The target is the Streptomyces killer toxin-like beta/gamma crystallin domain-containing protein from Catellatospora coxensis.

Target sequence: MGRRTSWYRSLRMTGVALAAAAVAATVVPAPAHATYVVHCETKASQIHATAGSWCFAGTGSIPVNIPQTSLVLAGDRNLLVEFSDGSSVKVNAWAIRSVCVQIFNSCVPRNTVRITRS

Starting minibinder sequence: SEEEKFNQLVYRVLAKGSEADFRELVETAKSPEQKALALFVLSRLSNSPSARELLREALEKFPDFSETFESEDEREYFDSAVRSGIKALLAQ

In silico complex, binder last:
Amino acid sequence: MGRRTSWYRSLRMTGVALAAAAVAATVVPAPAHATYVVHCETKASQIHATAGSWCFAGTGSIPVNIPQTSLVLAGDRNLLVEFSDGSSVKVNAWAIRSVCVQIFNSCVPRNTVRITRS
Amino acid sequence: SEEEKFNQLVYRVLAKGSEADFRELVETAKSPEQKALALFVLSRLSNSPSARELLREALEKFPDFSETFESEDEREYFDSAVRSGIKALLAQ
């Protein structure tokens, strides 16, 4: 049976109507242009940390866990980077922000917990 | 702009830099901020003999960042701590 509405067939069961409505109400389309991890390339957003580098494409917000972030490159979109201590930096497209060099002239890496490409 | 051109070079070096790109990074850095960033980027890539040699050249070429920062405490920290850390890295 290829019809996706056949759950109602003779199964009588009065509670089924509520379950079907709940399923329809909870079907939320995935964002068409979500931010996602990619191989590092010049136009990607780049987060450089002690353990390695992470690169991102698309648009929108993604939660991450990147300890000891030291350098942020926005790439071809504006980038908002949020850290675990509640601070954040905004980096315009094609700009660079160094967490180590700019903050108190010390290399105090931050833990990145969310990025937003726009 | 010249700032955008320098930033694009940093992007290229960090993504897939060649020895020529590393050398161009050192030669193109003009402002104190660009020089500090060049040293930082090269220190991240100092695991190859050619990158280590370019880092030594850059450290000698950029002897003074006295105009890099608005705060004297920040200038002293960078000149004493960051440069010393780079020198220790190169000694390994």

All structures and binding effects described here are computed rather than measured.

## Candidate 1: Y11W

Tyr11, in binder helix 1, lies against target Thr42, Leu73, Gly75, Trp94 and Ile96 and hydrogen-bonds to the backbone of Ala74, Gly75 and Ala95. Against the starting design, Y11W likely loses on predicted binding. The variant cannot be placed reliably on the target, perhaps because the larger ring does not fit this site.

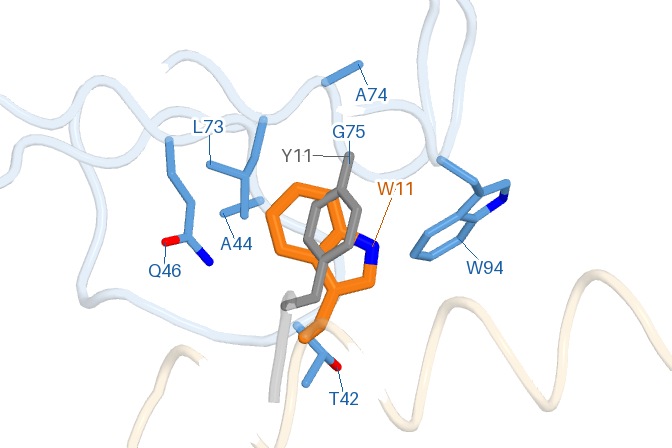
Y11W, with the old side chain in gray, the new one in orange and target residues, including Thr42, Leu73 and Trp94, in blue. The close-ups each come from a single predicted structure, whose polar contacts are dashed; the discussion ignores those that don't recur across predictions.

## Candidate 2: S71D

Ser71 sits in a binder loop without lasting target contact. Here S71D keeps predicted binding about steady and is not retained. Aspartate also stays clear of the target, although the binder shifts so that its Phe69 meets target Gln102 and its Phe40 leaves target Val101.

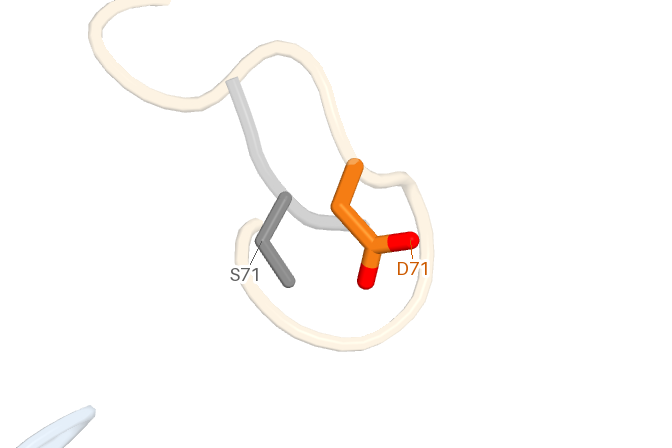
S71D, with the old binder overlaid on the new pose and no target residue close enough to draw.

## Candidate 3: V10I

Val10, in binder helix 1, touches target Ile96. The V10I replacement is predicted to leave affinity about unchanged and is not kept. Isoleucine meets the same residue, so its extra carbon apparently adds little.

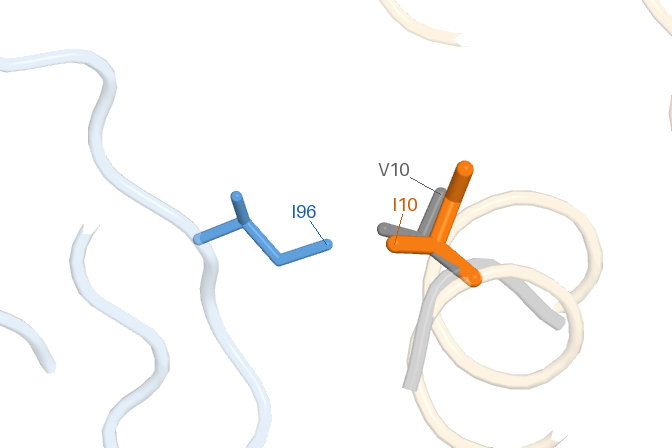
V10I beside target Ile96.

## Candidate 4: L37H

Leu37, in binder helix 3, also rests against target Ile96. With L37H, modelled binding appears diminished. No dependable bound arrangement emerges; a polar ring is probably a poor partner for this hydrophobic patch.

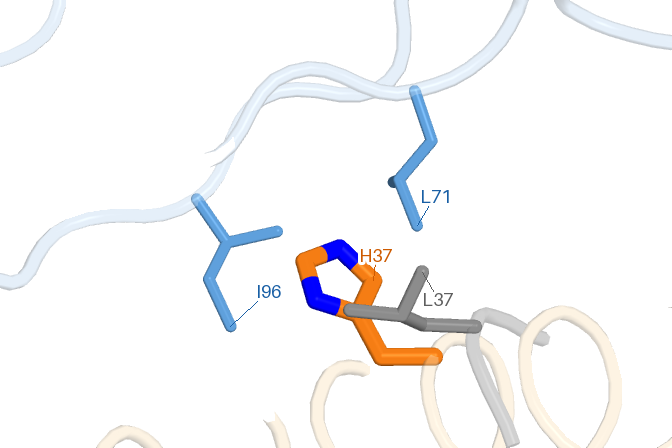
L37H beside target Leu71 and Ile96.

## Candidate 5: F78I

Phe78, in binder helix 5, has no persistent target contact. F78I registers essentially no predicted change from the running best and is set aside. Isoleucine likewise finds no partner, which may explain the tie, though the binder moves and its Phe40 loses target Val101.

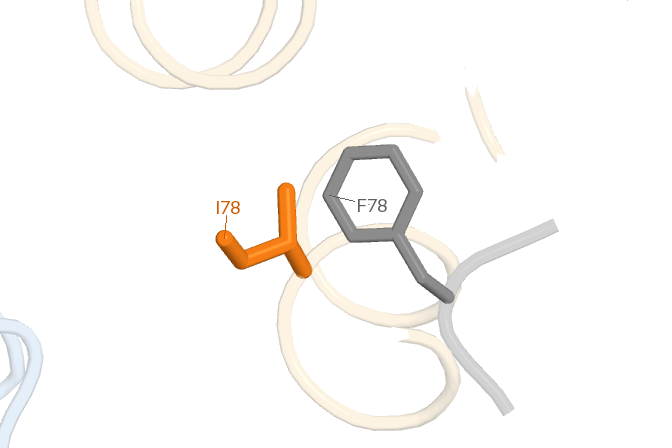
F78I, with the old binder overlaid on the new pose and no target residue within drawing range.

## Candidate 6: N7S

Asn7, in binder helix 1, hydrogen-bonds to the backbone of target Trp94 and touches Ile96. The predicted affinity of the N7S variant comes out behind the running best. Its placement is uncertain, and serine may be too short to reach the backbone as the amide does.

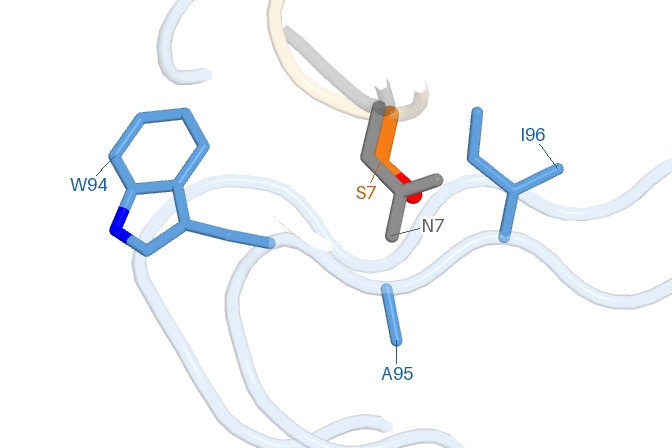
N7S beside target Trp94, Ala95 and Ile96.

## Candidate 7: F40E

Phe40, in binder helix 3, contacts target Leu71 and Val101. Against the running best, still the starting design, F40E likely wins on predicted binding by a wide margin and is carried forward.

Glutamate keeps the Leu71 contact but not Val101. The binder repositions, bringing its Arg44 against target His48, its Tyr77 against target Ser98, and its Arg83 into a hydrogen bond with the backbone of target Asn105. Exchanging a bulky ring for a flexible, polar side chain may let more of the binder settle onto the target.

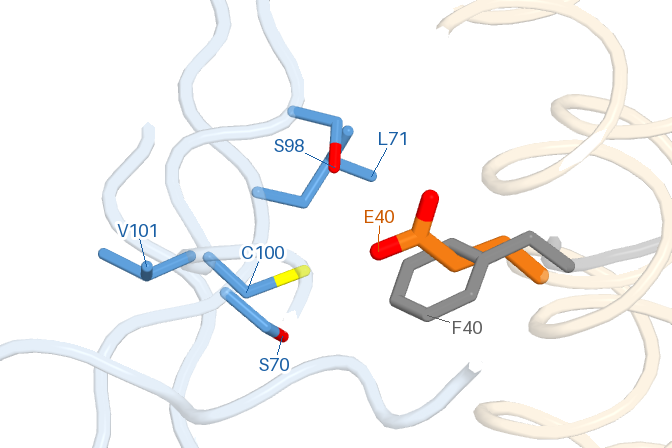
F40E among target Ser70, Leu71, Ser98, Cys100 and Val101.

## Candidate 8: Y11L

Binder Tyr11 still lies among target Thr42, Leu73, Gly75, Trp94 and Ile96, hydrogen-bonded to the target backbone. Here Y11L sharply lowers predicted binding. No reliable complex emerges. Leucine has neither a flat ring nor a polar group, suggesting that hydrophobicity alone is insufficient here.

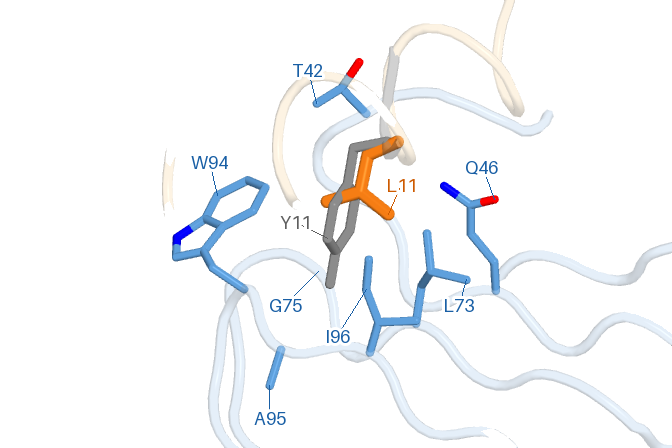
Y11L overlaid on the earlier design's pose, with target residues including Leu73, Gly75 and Trp94.

## Candidate 9: R44D

Arg44, in binder helix 3, leans on target His48 and hydrogen-bonds to Ser70 and the Ala49 backbone. The R44D replacement is predicted to compromise affinity severely. Aspartate only grazes target His48, Ser70 and Leu71. It probably lacks the reach and nonpolar surface to engage them, and its charge may repel binder Glu40, one helical turn away.

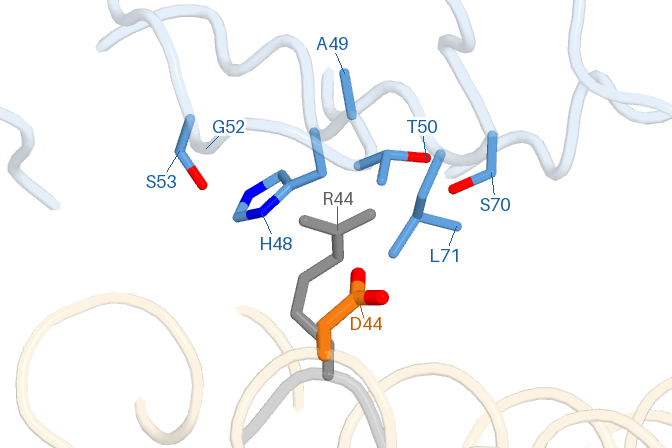
R44D with target residues including His48, Ala49, Ser70 and Leu71.

## Candidate 10: S80T

Ser80, in binder helix 5, hydrogen-bonds to the backbone of target Cys107. In the presence of S80T, computed binding appears largely unaffected, and serine stays. Threonine, which also carries a hydroxyl, preserves the bond and adds packing against Cys107 without evident benefit.

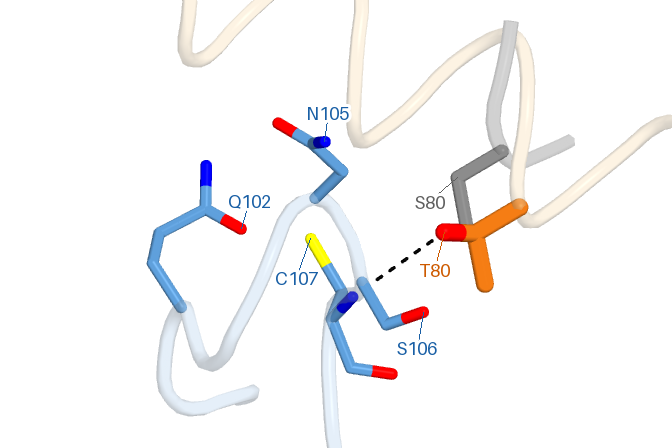
S80T near target Gln102, Asn105, Ser106 and Cys107.

## Candidate 11: R44P

Proline replaces binder Arg44, the partner of target His48, Ala49 and Ser70. R44P is a predicted regression from the running best. Proline makes no lasting target contact and may distort helix 3. A new hydrogen bond between binder Glu40 and target Ser98 apparently does not compensate.

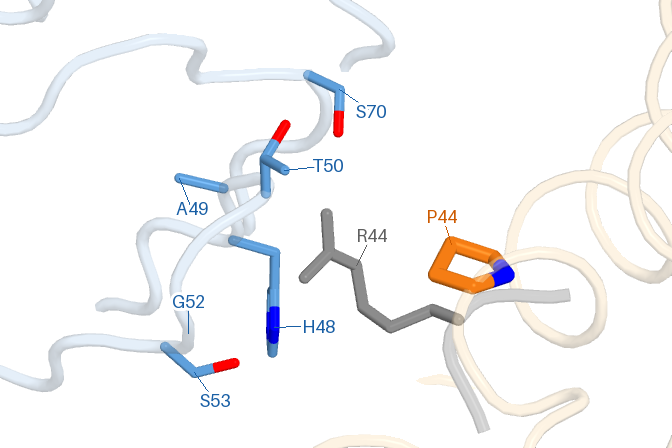
R44P with target residues including His48, Ala49 and Ser70.

## Candidate 12: R44I

Isoleucine replaces binder Arg44, which contacts target His48, Ala49 and Ser70. The computed affinity of the R44I variant comes out ahead, and it becomes the running best.

Isoleucine gives up the hydrogen bonds and nestles against target His48 and Leu71. Binder Glu76 gains target Cys107 and binder Tyr77 gains target Cys100 and Val101, while binder Arg83 loses its bond to target Asn105. Together with the aspartate and proline results, this suggests that nonpolar packing from an intact helix matters more here than charge.

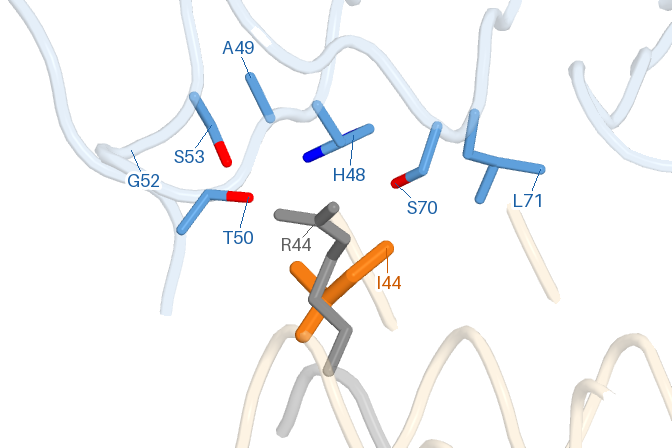
R44I with target residues including His48, Ser70 and Leu71.

## Candidate 13: S80T

In the design carrying F40E and R44I, binder Ser80 rests against target Cys107. Against this running best, S80T likely loses on predicted binding.

Threonine holds no steady contact, and the binder shifts. Its Glu40 and Val82 reach target Val101 and Phe104, respectively, but its Glu76 leaves target Cys107 and its Tyr77 leaves target Ser98 and Cys100. The same replacement is neutral in candidate 10, so tolerance of the added methyl group seems to depend on how helix 5 is seated.

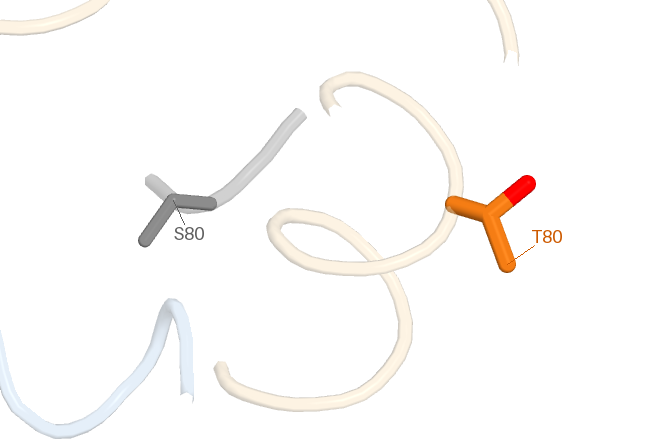
S80T, with the old binder overlaid on the new pose and no target residue near enough to show.

## Candidate 14: E40Y

Binder Glu40 touches target Leu71 and hydrogen-bonds to Ser98. Here E40Y greatly lowers modelled binding. Tyrosine hydrogen-bonds to target Ser70 and lies against Ser70, Leu71, Ile103 and Phe104. However, the binder moves, separating its Glu76 from target Cys107 and its Tyr77 from target Ser98 and Val101. As with phenylalanine, a large ring here may keep helix 5 from seating well, whatever it gains locally.

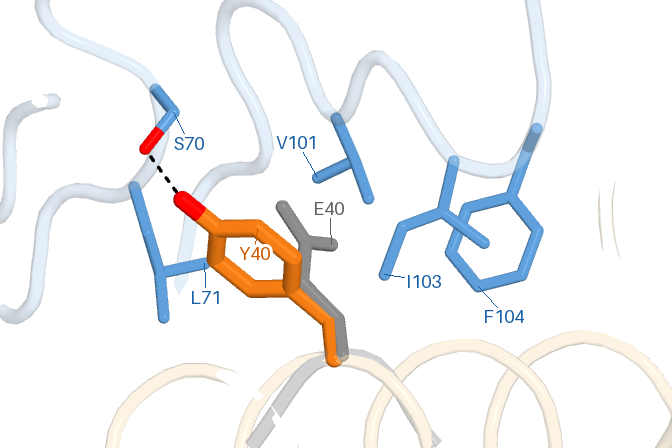
E40Y, with the old binder overlaid on the new pose, near target Ser70, Leu71, Ile103 and Phe104.

## Candidate 15: L45F

Leu45, in binder helix 3, makes no sustained target contact. The L45F replacement is expected to compromise affinity. Phenylalanine makes none either, but the pose changes, and binder Glu40, Glu76 and Tyr77 lose target Leu71, Cys107 and Cys100, respectively. The effect seems indirect, possibly arising from altered packing within the binder.

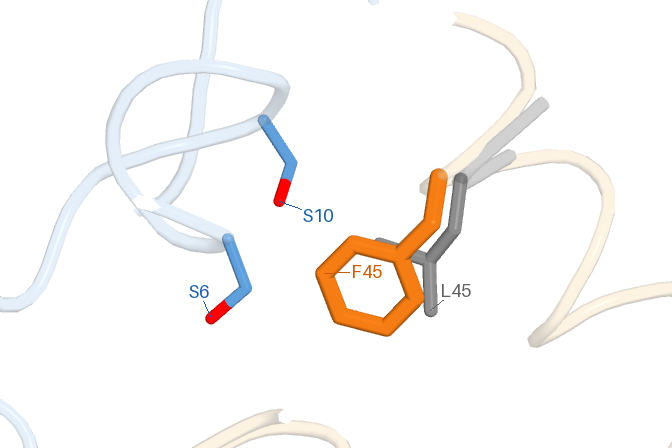
L45F, with the old binder overlaid on the new pose, near target Ser6 and Ser10.

## Candidate 16: Y11H

Binder Tyr11 contacts target Thr42, Leu73, Gly75, Trp94 and Ile96 and bonds to the backbone of Ala74, Gly75 and Ala95. In the presence of Y11H, predicted binding appears enhanced, and the replacement is kept.

Histidine retains the packing against Thr42, Leu73, Trp94 and Ile96 and the bond to Gly75, while its own backbone bonds to target Gln46. The binder shifts so that its Glu4 and Gln8 touch target Trp94 and its Asn7 bonds to that residue's backbone. Binder Glu76 loses target Cys107, and binder Tyr77 loses target Cys100 and Val101. Given the tryptophan and leucine results, the site seems to prefer a compact ring that can hydrogen-bond.

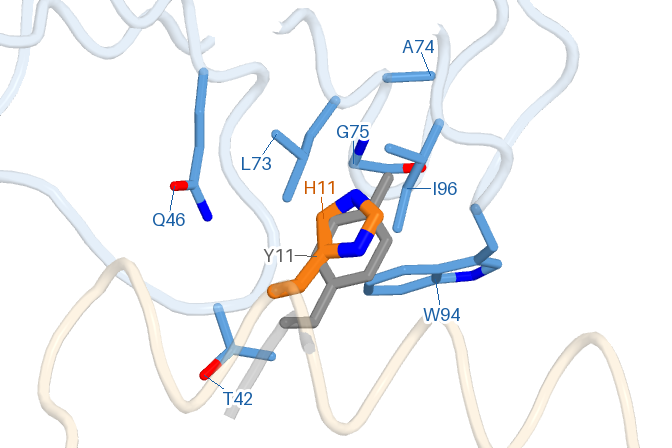
Y11H with target residues including Gln46, Leu73, Gly75 and Trp94.

## Final design and target preferences

The overall best design carries F40E, R44I and Y11H. It is predicted to bind far better than the start, with a confidently modelled interface.

Final sequence: SEEEKFNQLVHRVLAKGSEADFRELVETAKSPEQKALALEVLSILSNSPSARELLREALEKFPDFSETFESEDEREYFDSAVRSGIKALLAQ

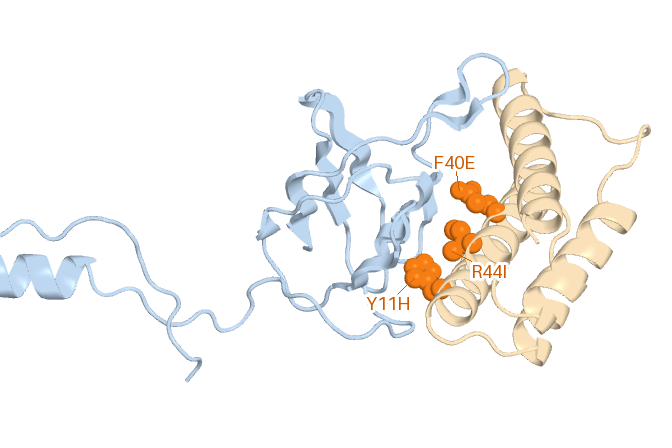
The final complex, with the target in pale blue, the binder in pale orange and the side chains changed by F40E, R44I and Y11H as orange spheres.

On binder helix 1, the predictions favor a small polar ring at position 11, set among target Thr42, Leu73, Trp94 and Ile96 and bonded to the target backbone. Histidine leads tyrosine, and both tryptophan and leucine are disfavored. Binder position 7 prefers asparagine to serine, while binder Val10, Leu14 and Ala15 supply the surrounding nonpolar contacts.

On helix 3, the predictions favor aliphatic side chains at positions 37 and 44: leucine against target Leu71 and Ile96, and isoleucine against target His48 and Leu71. Between them, position 40 does better with flexible, polar glutamate than with either aromatic residue tried. Helix 5 completes the interface, with binder Tyr77, Ser80 and Arg83 meeting target Ser98, Gln102 and Asn105, respectively.

Beyond helix 1, the predictions argue against giving the binder histidine at 37, large rings at 40, aspartate or proline at 44, phenylalanine at 45 and, once Ile44 is present, threonine at 80.